Replacements in a nanobody directed at a fungal cyanovirin-N domain

The surface covered by this nanobody combines strands, loops and a short helical stretch, and presents aromatic side chains among polar ones, notably asparagines. It belongs to a cyanovirin-N domain-containing protein from Scleroderma citrinum Foug A, of which the sequence below may be a single domain. Structures and outcomes alike are computed here, with nothing measured in a laboratory.

Target sequence: MHLFSTSVSLILAALSTLAANLAFTGGCQYTSLSGSVLYATCQRTDGSNVSTSIDLNQCVANTNGNLFCSQNGNYSATCSGCGLSANAGYLVCTCNDYNQAGQSASIELDQCLTNSDGNLTC

Starting nanobody: EVQLVESGGGLVQPGGSLRLSCAASGYTSSIHFIGWYRQAPGKGREFVAAIPRGLPPDYADSVKGRFTISRDNSKNTVYLQMNSLRAEDTAVYYCAALVASGGAETYWGQGTQVTVSS

A model of the two together, with the target as the first chain:
């Protein structure tokens, strides 16, 4: 898919960007979030699929009510109500800003994660 | 535990400058961000500036372009350079550090007074 496909298509749906495309990072399908641990099925370079997981506290931080990629960011210490978006492409939380007020926050998991021969890394 | 000690406050004319310092000690490797808040008479404590781990500094809109936060890791010290000071910058300035290693906890200094007055 593409580019701006001028293509229309119904897009009404589309767009998203999302990419939709099924939230898929280099051969991974994210499946569930338990606490801060993300579970996924990822494809290895040989084409086989494996179940894998990663603690997103190793990969994501909250700063001022916004989520971003950061080694050992420990986002869950200052975020709550976290889950995966409907297409499983995003981590969605309520996160404290600098004044401790909760802000809606999300981040596309593909920004932070890499499939390394079937293992999620960040 | 983290301990924070501020210094550098004082009386200054409008348009003047001050540099605040915050010396951090104790278990500082888990600090998620370190920065400055201020509390003016009759108001709540408000965010001024911070250095988050691994990211560029953040500033409150009211101080962008006038204040600069920086860090000297060799001294475990964070600075707030305040330029073009205005009467509304008058407040007690607090250094703060958020530690997020198991749960969230904010550590505060005792504060340093900044007064901008002609």
């Amino acid at each position: 898919m593409h580019l701006f496909s001028t293509s229309v298509s119904l897009i009404l749906a589309a767009l998203s960007t999302l990419a939709a495309n099924l939230a898929f990072t280099g051969g991974c399908q994210y499946t569930s979030l338990s606490g801060s641990v993300l579970y996924a099925t990822c494809q290895r370079t040989d084409g086989s699929n494996v179940s894998t997981s990663i603690d997103l506290n190793q990969c994501v931080a909250n700063t001022n009510g916004n989520l971003f990629c950061s080694q050992n960011g420990n986002y869950s210490a200052t975020c709550s109500g976290c889950g995966l978006s409907a297409n499983a492409g995003y981590l969605v939380c309520t996160c404290n800003d600098y004044n401790q007020a909760g802000q809606s926050a999300s981040i596309e998991l593909d920004q932070c994660l890499t499939n390394s021969d079937g293992n999620l890394t960040c | 535990e983290v301990q924070l000690v501020e210094s550098g406050g004082g009386l200054v004319q409008p348009g003047g400058s001050l540099r605040l310092s915050c010396a951090a000690s104790g278990y500082t490797s888990s600090i998620h961000f370190i920065g400055w808040y201020r509390q003016a008479p009759g108001k709540g404590r408000e965010f001024v500036a911070a250095i988050p781990r691994g990211l560029p500094p953040d500033y409150a809109d009211s101080v962008k372009g006038r204040f600069t936060i920086s860090r000297d890791n060799s001294k475990n010290t964070v600075y707030l350079q305040m330029n073009s000071l205005r009467a509304e910058d008058t407040a007690v300035y607090y250094c703060a550090a958020l530690v997020a290693s198991g749960g969230a906890e904010t550590y505060w200094g005792q504060g340093t007074q900044v007064t901008v007055s002609s």

Residues are numbered sequentially along each chain, without an antibody numbering scheme. In the starting model, target loop residue Y98 is surrounded by the binder's F33 (CDR1), Y37 and F47 (framework), and A50 and D58 (CDR2). Binder H32, P52 and L55 meet the target strands around N62, T63 and F68, while CDR3 reaches target N74. Each trial is made from, and compared with, the best design so far, called the parent sequence.

Trial 1. With P52A, the predicted affinity of the binder for the target falls. In the parent sequence, P52 of CDR2 rests against target strand residue T63, whereas the alanine variant cannot be placed on the target with confidence. Proline both offers a nonpolar ring and restrains the backbone, and the loss of either property may account for the decline.

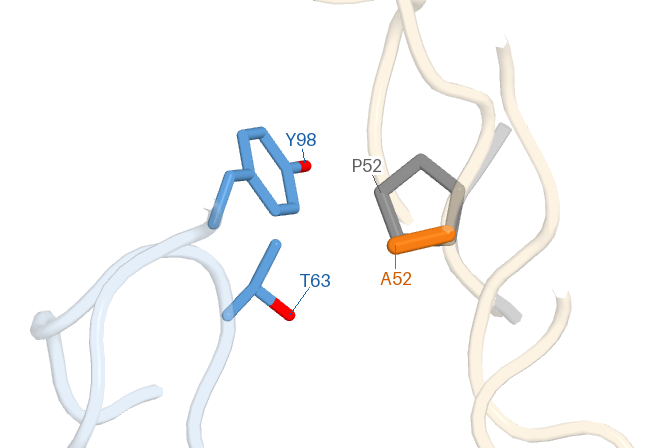
P52A beside target T63 and Y98, with the old side chain in gray, the new one in orange and target residues in blue. In every panel, a dashed line is a polar contact in that particular model; the text follows the consensus of the predictions, so the two can differ.

Trial 2. H32Q/P52Q gives what is predicted to be a poorer binder than the parent sequence. H32 of CDR1 originally forms a hydrogen bond to the backbone of target N62, and binder P52 lies against target T63. No dependable arrangement emerges for the variant. Flexible glutamines may be poor substitutes for these rings, although their separate effects are unresolved.

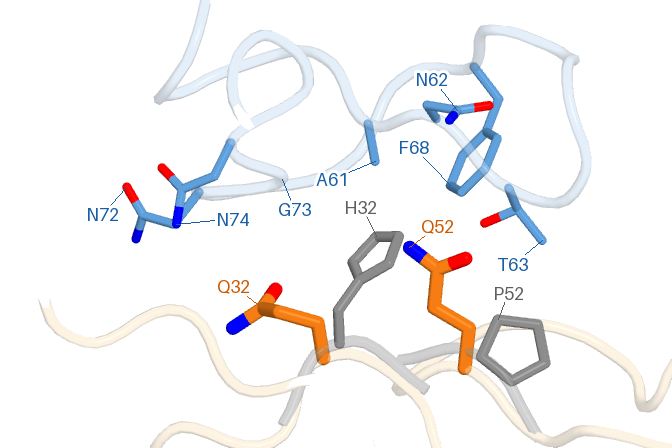
H32Q/P52Q laid onto the parent's pose, near target residues including N62, T63 and F68.

Trial 3. For A104G, the computed outcome is looser binding than that of the parent sequence. A104 in CDR3 only grazes the target helix at A77 and T78, and the position of the glycine variant is uncertain. So marginal a contact does not readily explain the loss; glycine may make the loop too mobile.

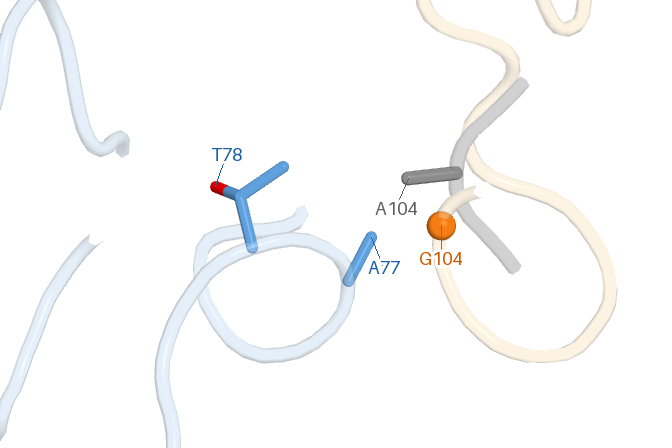
A104G next to target A77 and T78.

Trial 4. Following A50F/S101D, modelled binding to the target is reduced. Binder A50 sits against target Y98, and S101 in CDR3 brushes target N74, but the variant yields no reliable complex. Phenylalanine could crowd the space that the tyrosine occupies, though the new negative charge in CDR3 could also contribute.

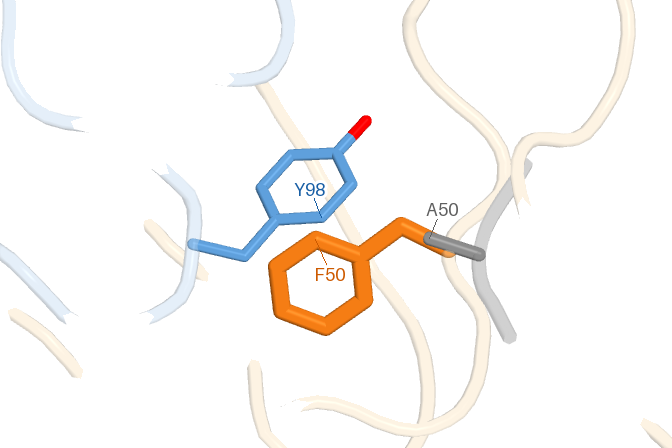
The A50F replacement beside target Y98.

Trial 5. A100V/S101G is predicted to be strongly favorable for binding. In CDR3, the backbone hydrogen bond from A100 to target N74 gives way to packing of V100 against target N74 and A77. Binder position 101 remains in only glancing contact with target N74. The branched valine plausibly fills space between the target's loop and helix, but this trial alone cannot divide the credit. Both replacements enter the parent sequence.

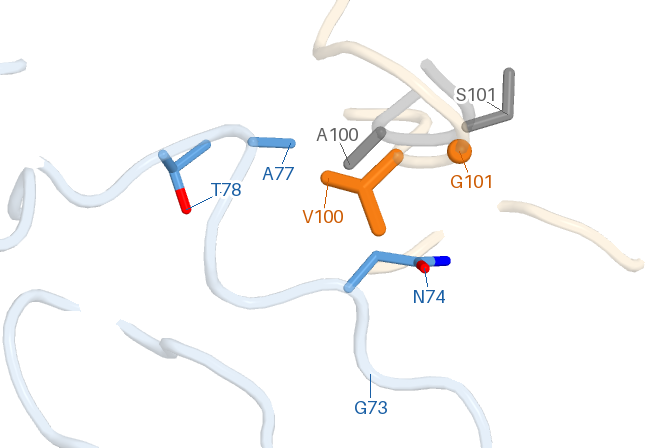
A100V/S101G with target G73, N74, A77 and T78.

Trial 6. The pair P52N/R53I underperforms the parent sequence by a wide margin in the prediction. It removes the CDR2 proline that lies on target T63, along with an arginine that just reaches target Q71 and N72. Where the new side chains would sit is unclear. Every variant lacking P52 fares worse, which suggests a need for proline, although an effect of R53I cannot be excluded.

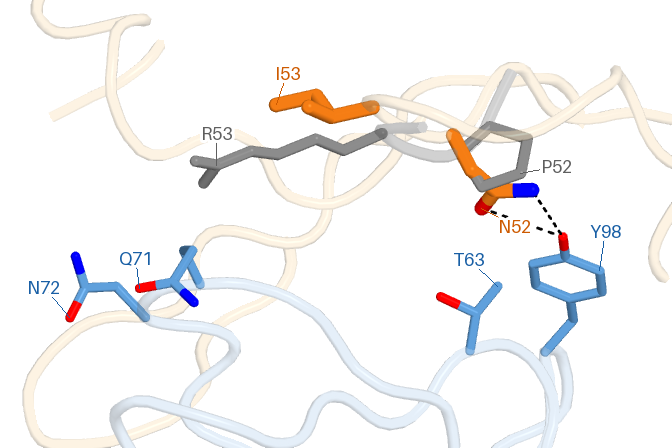
P52N/R53I with target T63, Q71, N72 and Y98.

Trial 7. With V100S/A104F, the expected affinity falls sharply. In the current parent sequence, binder V100 nestles against target N74 and A77, and binder A104 now also lies firmly against A77. The variant has no well-defined placement. Serine may supply too little nonpolar surface and phenylalanine too much bulk beside the helix, and either could be responsible.

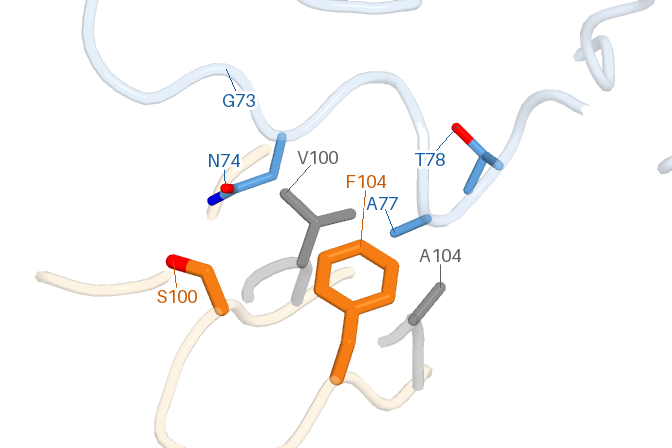
V100S/A104F laid onto the parent's pose, with target G73, N74, A77 and T78.

Trial 8. F33L makes for a much poorer predicted binder than the parent sequence. The ring of F33 in CDR1 presses against target Y98, and with leucine the complex is no longer modelled convincingly. Because leucine is also hydrophobic, the result suggests that the size or flat aromatic shape of phenylalanine matters here.

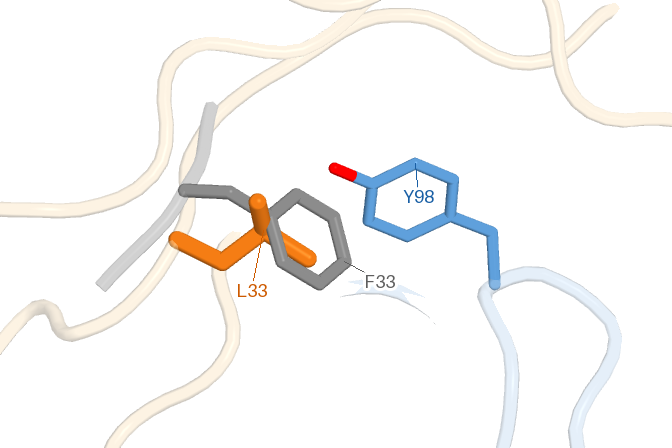
F33L beside target Y98.

Trial 9. The H32N/A104L variant is computed to bind far more loosely than the parent sequence. Before replacement, binder H32 hydrogen bonds to target T63 as well as to the backbone of N62, and binder A104 abuts target A77. The new contacts cannot be assigned. Asparagine may not reproduce the bonding geometry of histidine, and leucine may be too large for the space by the helix, but neither is tested alone.

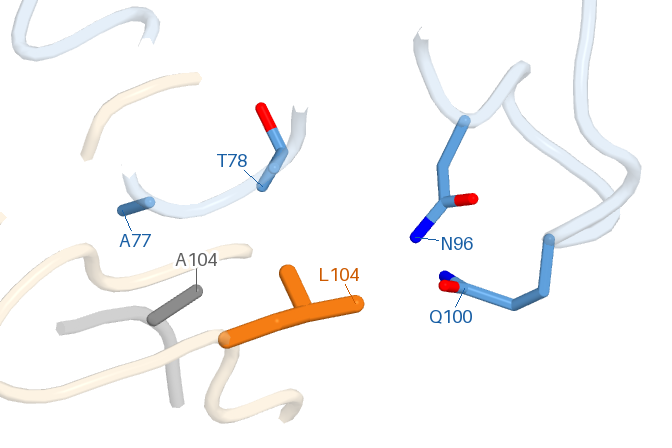
The A104L replacement with target A77, T78, N96 and Q100.

Trial 10. Following F33S, predicted binding is greatly reduced. Serine removes the binder ring that lies against target Y98, and no trustworthy bound arrangement remains. Since neither a small polar side chain nor an aliphatic one substitutes for F33, aromatic packing is the likely requirement.

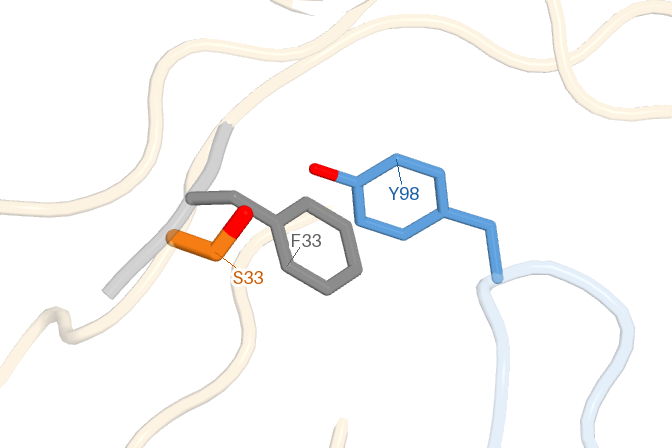
F33S beside target Y98.

Trial 11. F33L/D58G is modelled as highly unfavorable for binding. Both original residues contact target Y98, with D58 of CDR2 adding a hydrogen bond to it, and the variant's orientation on the target is unresolved. F33L causes a large loss by itself, so this trial says little about glycine at binder position 58.

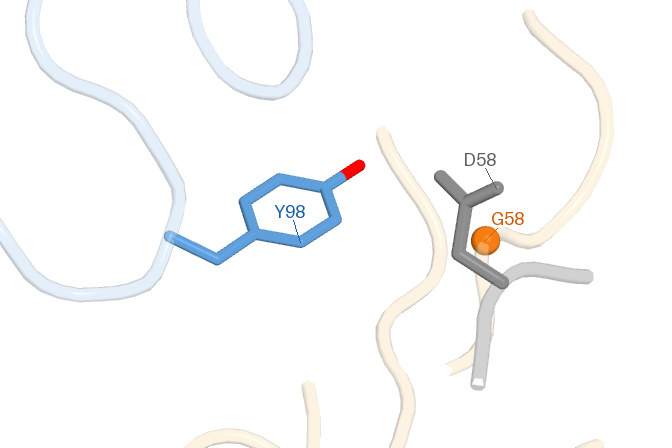
The D58G replacement beside target Y98.

Trial 12. D58Y, set against the parent sequence, falls far short in predicted binding. The binder's aspartate both touches and hydrogen bonds to target Y98, whereas the tyrosine variant has no credible modelled fit. A compact carboxylate is a good acceptor for a tyrosine hydroxyl, and a bulky ring probably cannot keep that geometry.

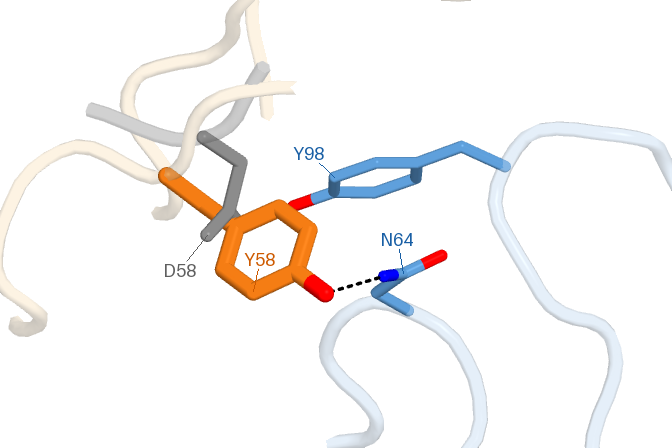
D58Y with target N64 and Y98.

Trial 13. With G101Y, the computed affinity for the target rises. Like the glycine before it, this CDR3 tyrosine only skims target N74, so its own contacts do not explain the gain. The neighboring binder residue V100 does acquire a backbone hydrogen bond to target N74, which may reflect a subtle change in loop shape. Y101 is carried forward in the parent sequence.

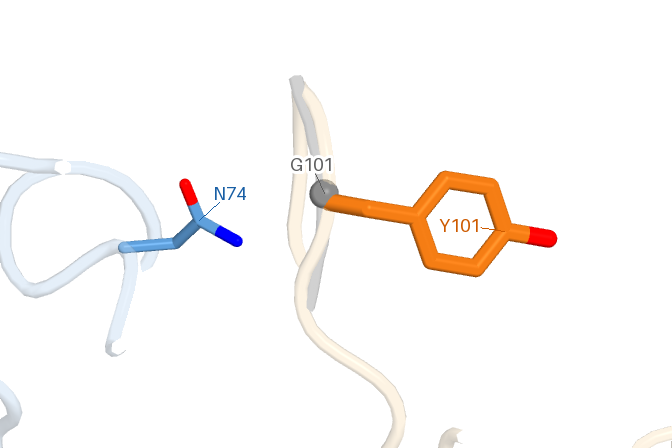
G101Y beside target N74.

Trial 14. V100N is expected to give a far poorer binder than the parent sequence. Binder V100 fits against target N74 and A77 while its backbone hydrogen bonds to N74; with asparagine, the model leaves the binding position in doubt. The two side chains are similar in size, so polarity or the loss of valine's branched shape is the more probable cause.

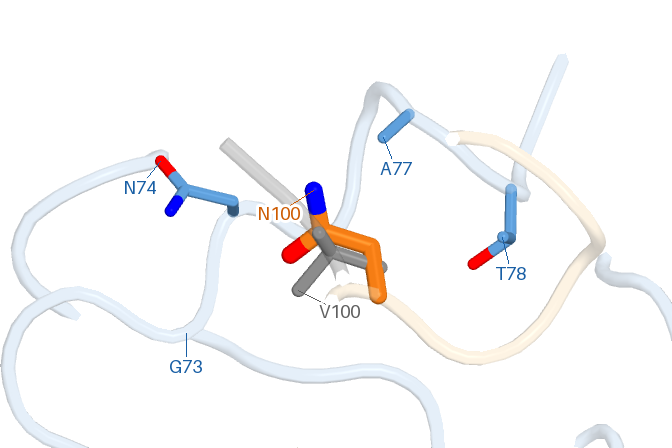
V100N laid onto the parent's pose, with target G73, N74, A77 and T78.

Trial 15. For T106Y, the prediction is tighter binding than that of the parent sequence. T106 in CDR3 makes no persistent contact with the target, whereas tyrosine reaches target strand residue Q100 and lies against it. The ring probably helps by extending the interface. The backbone hydrogen bond from binder V100 to target N74 disappears, suggesting that it is dispensable. Y106 joins the parent sequence.

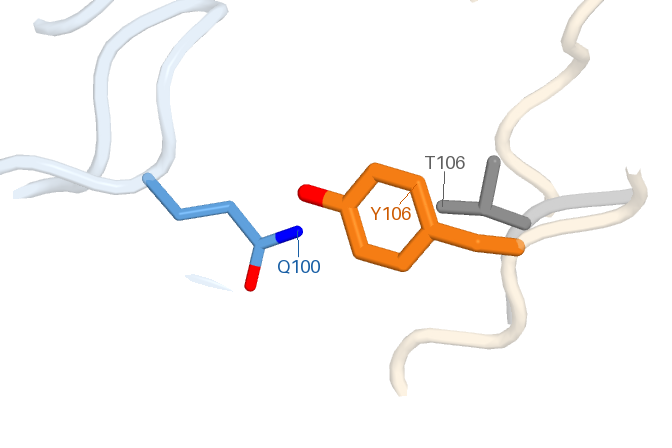
T106Y beside target Q100.

Trial 16. Following V100A, computed binding is sharply reduced. Restoring the starting alanine exchanges packing against target N74 and A77 for a backbone hydrogen bond to N74, and binder R53 gains a hydrogen bond to the backbone of target N72. These bonds evidently do not compensate. This reversal isolates valine's contribution in the present background and supports the inference that its nonpolar packing is what matters.

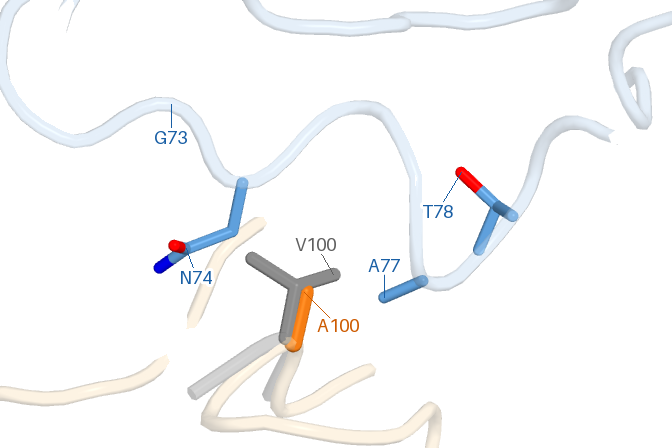
V100A with target G73, N74, A77 and T78.

Trial 17. Y106E is predicted to underperform the parent sequence. Glutamate forms a hydrogen bond to target Q100 in place of the tyrosine's packing. A broad ring appears to suit this site better, perhaps because a polar contact at the edge of an interface must compete with water. The parent sequence keeps Y106.

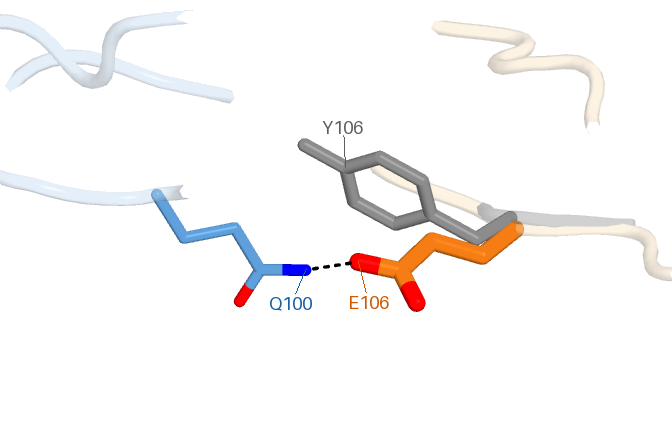
Y106E beside target Q100.

The best design overall is that of trial 15, which differs from the start by A100V/S101Y/T106Y, all in CDR3. It is predicted to bind far better than the starting nanobody, and its interface is modelled with confidence.

Final nanobody: EVQLVESGGGLVQPGGSLRLSCAASGYTSSIHFIGWYRQAPGKGREFVAAIPRGLPPDYADSVKGRFTISRDNSKNTVYLQMNSLRAEDTAVYYCAALVVYGGAEYYWGQGTQVTVSS

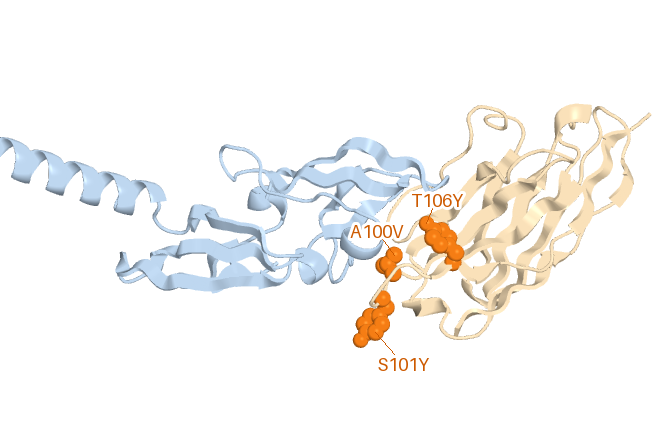
The whole final complex, with the target in pale blue, the binder in pale orange and the side chains that differ from the start as orange spheres.

The predictions favor a binder that encloses target Y98, with an aromatic F33, a compact hydrogen bond acceptor at D58 and probably a small residue at A50. Binder Y37 and F47 complete this enclosure and L55 covers target T63 and F68, although none of these is varied. Against the target strands, the predictions favor keeping binder P52 and, on the evidence of paired replacements only, H32.

In the binder's CDR3, they favor a branched nonpolar valine at position 100 against target N74 and A77, alanine at 104 beside the helix, and an aromatic ring at 106 against target Q100. Tyrosine is preferred to glycine at binder position 101, possibly through its effect on the loop. The changes to avoid in the binder, according to these models, are loss of the ring at 33 or 52, a bulky residue at 58, a smaller or polar side chain at 100, glycine at 104 and, less certainly, large side chains at 50 or 104. At both 100 and 106, side-chain packing is predicted to serve better than the hydrogen bond that replaces it.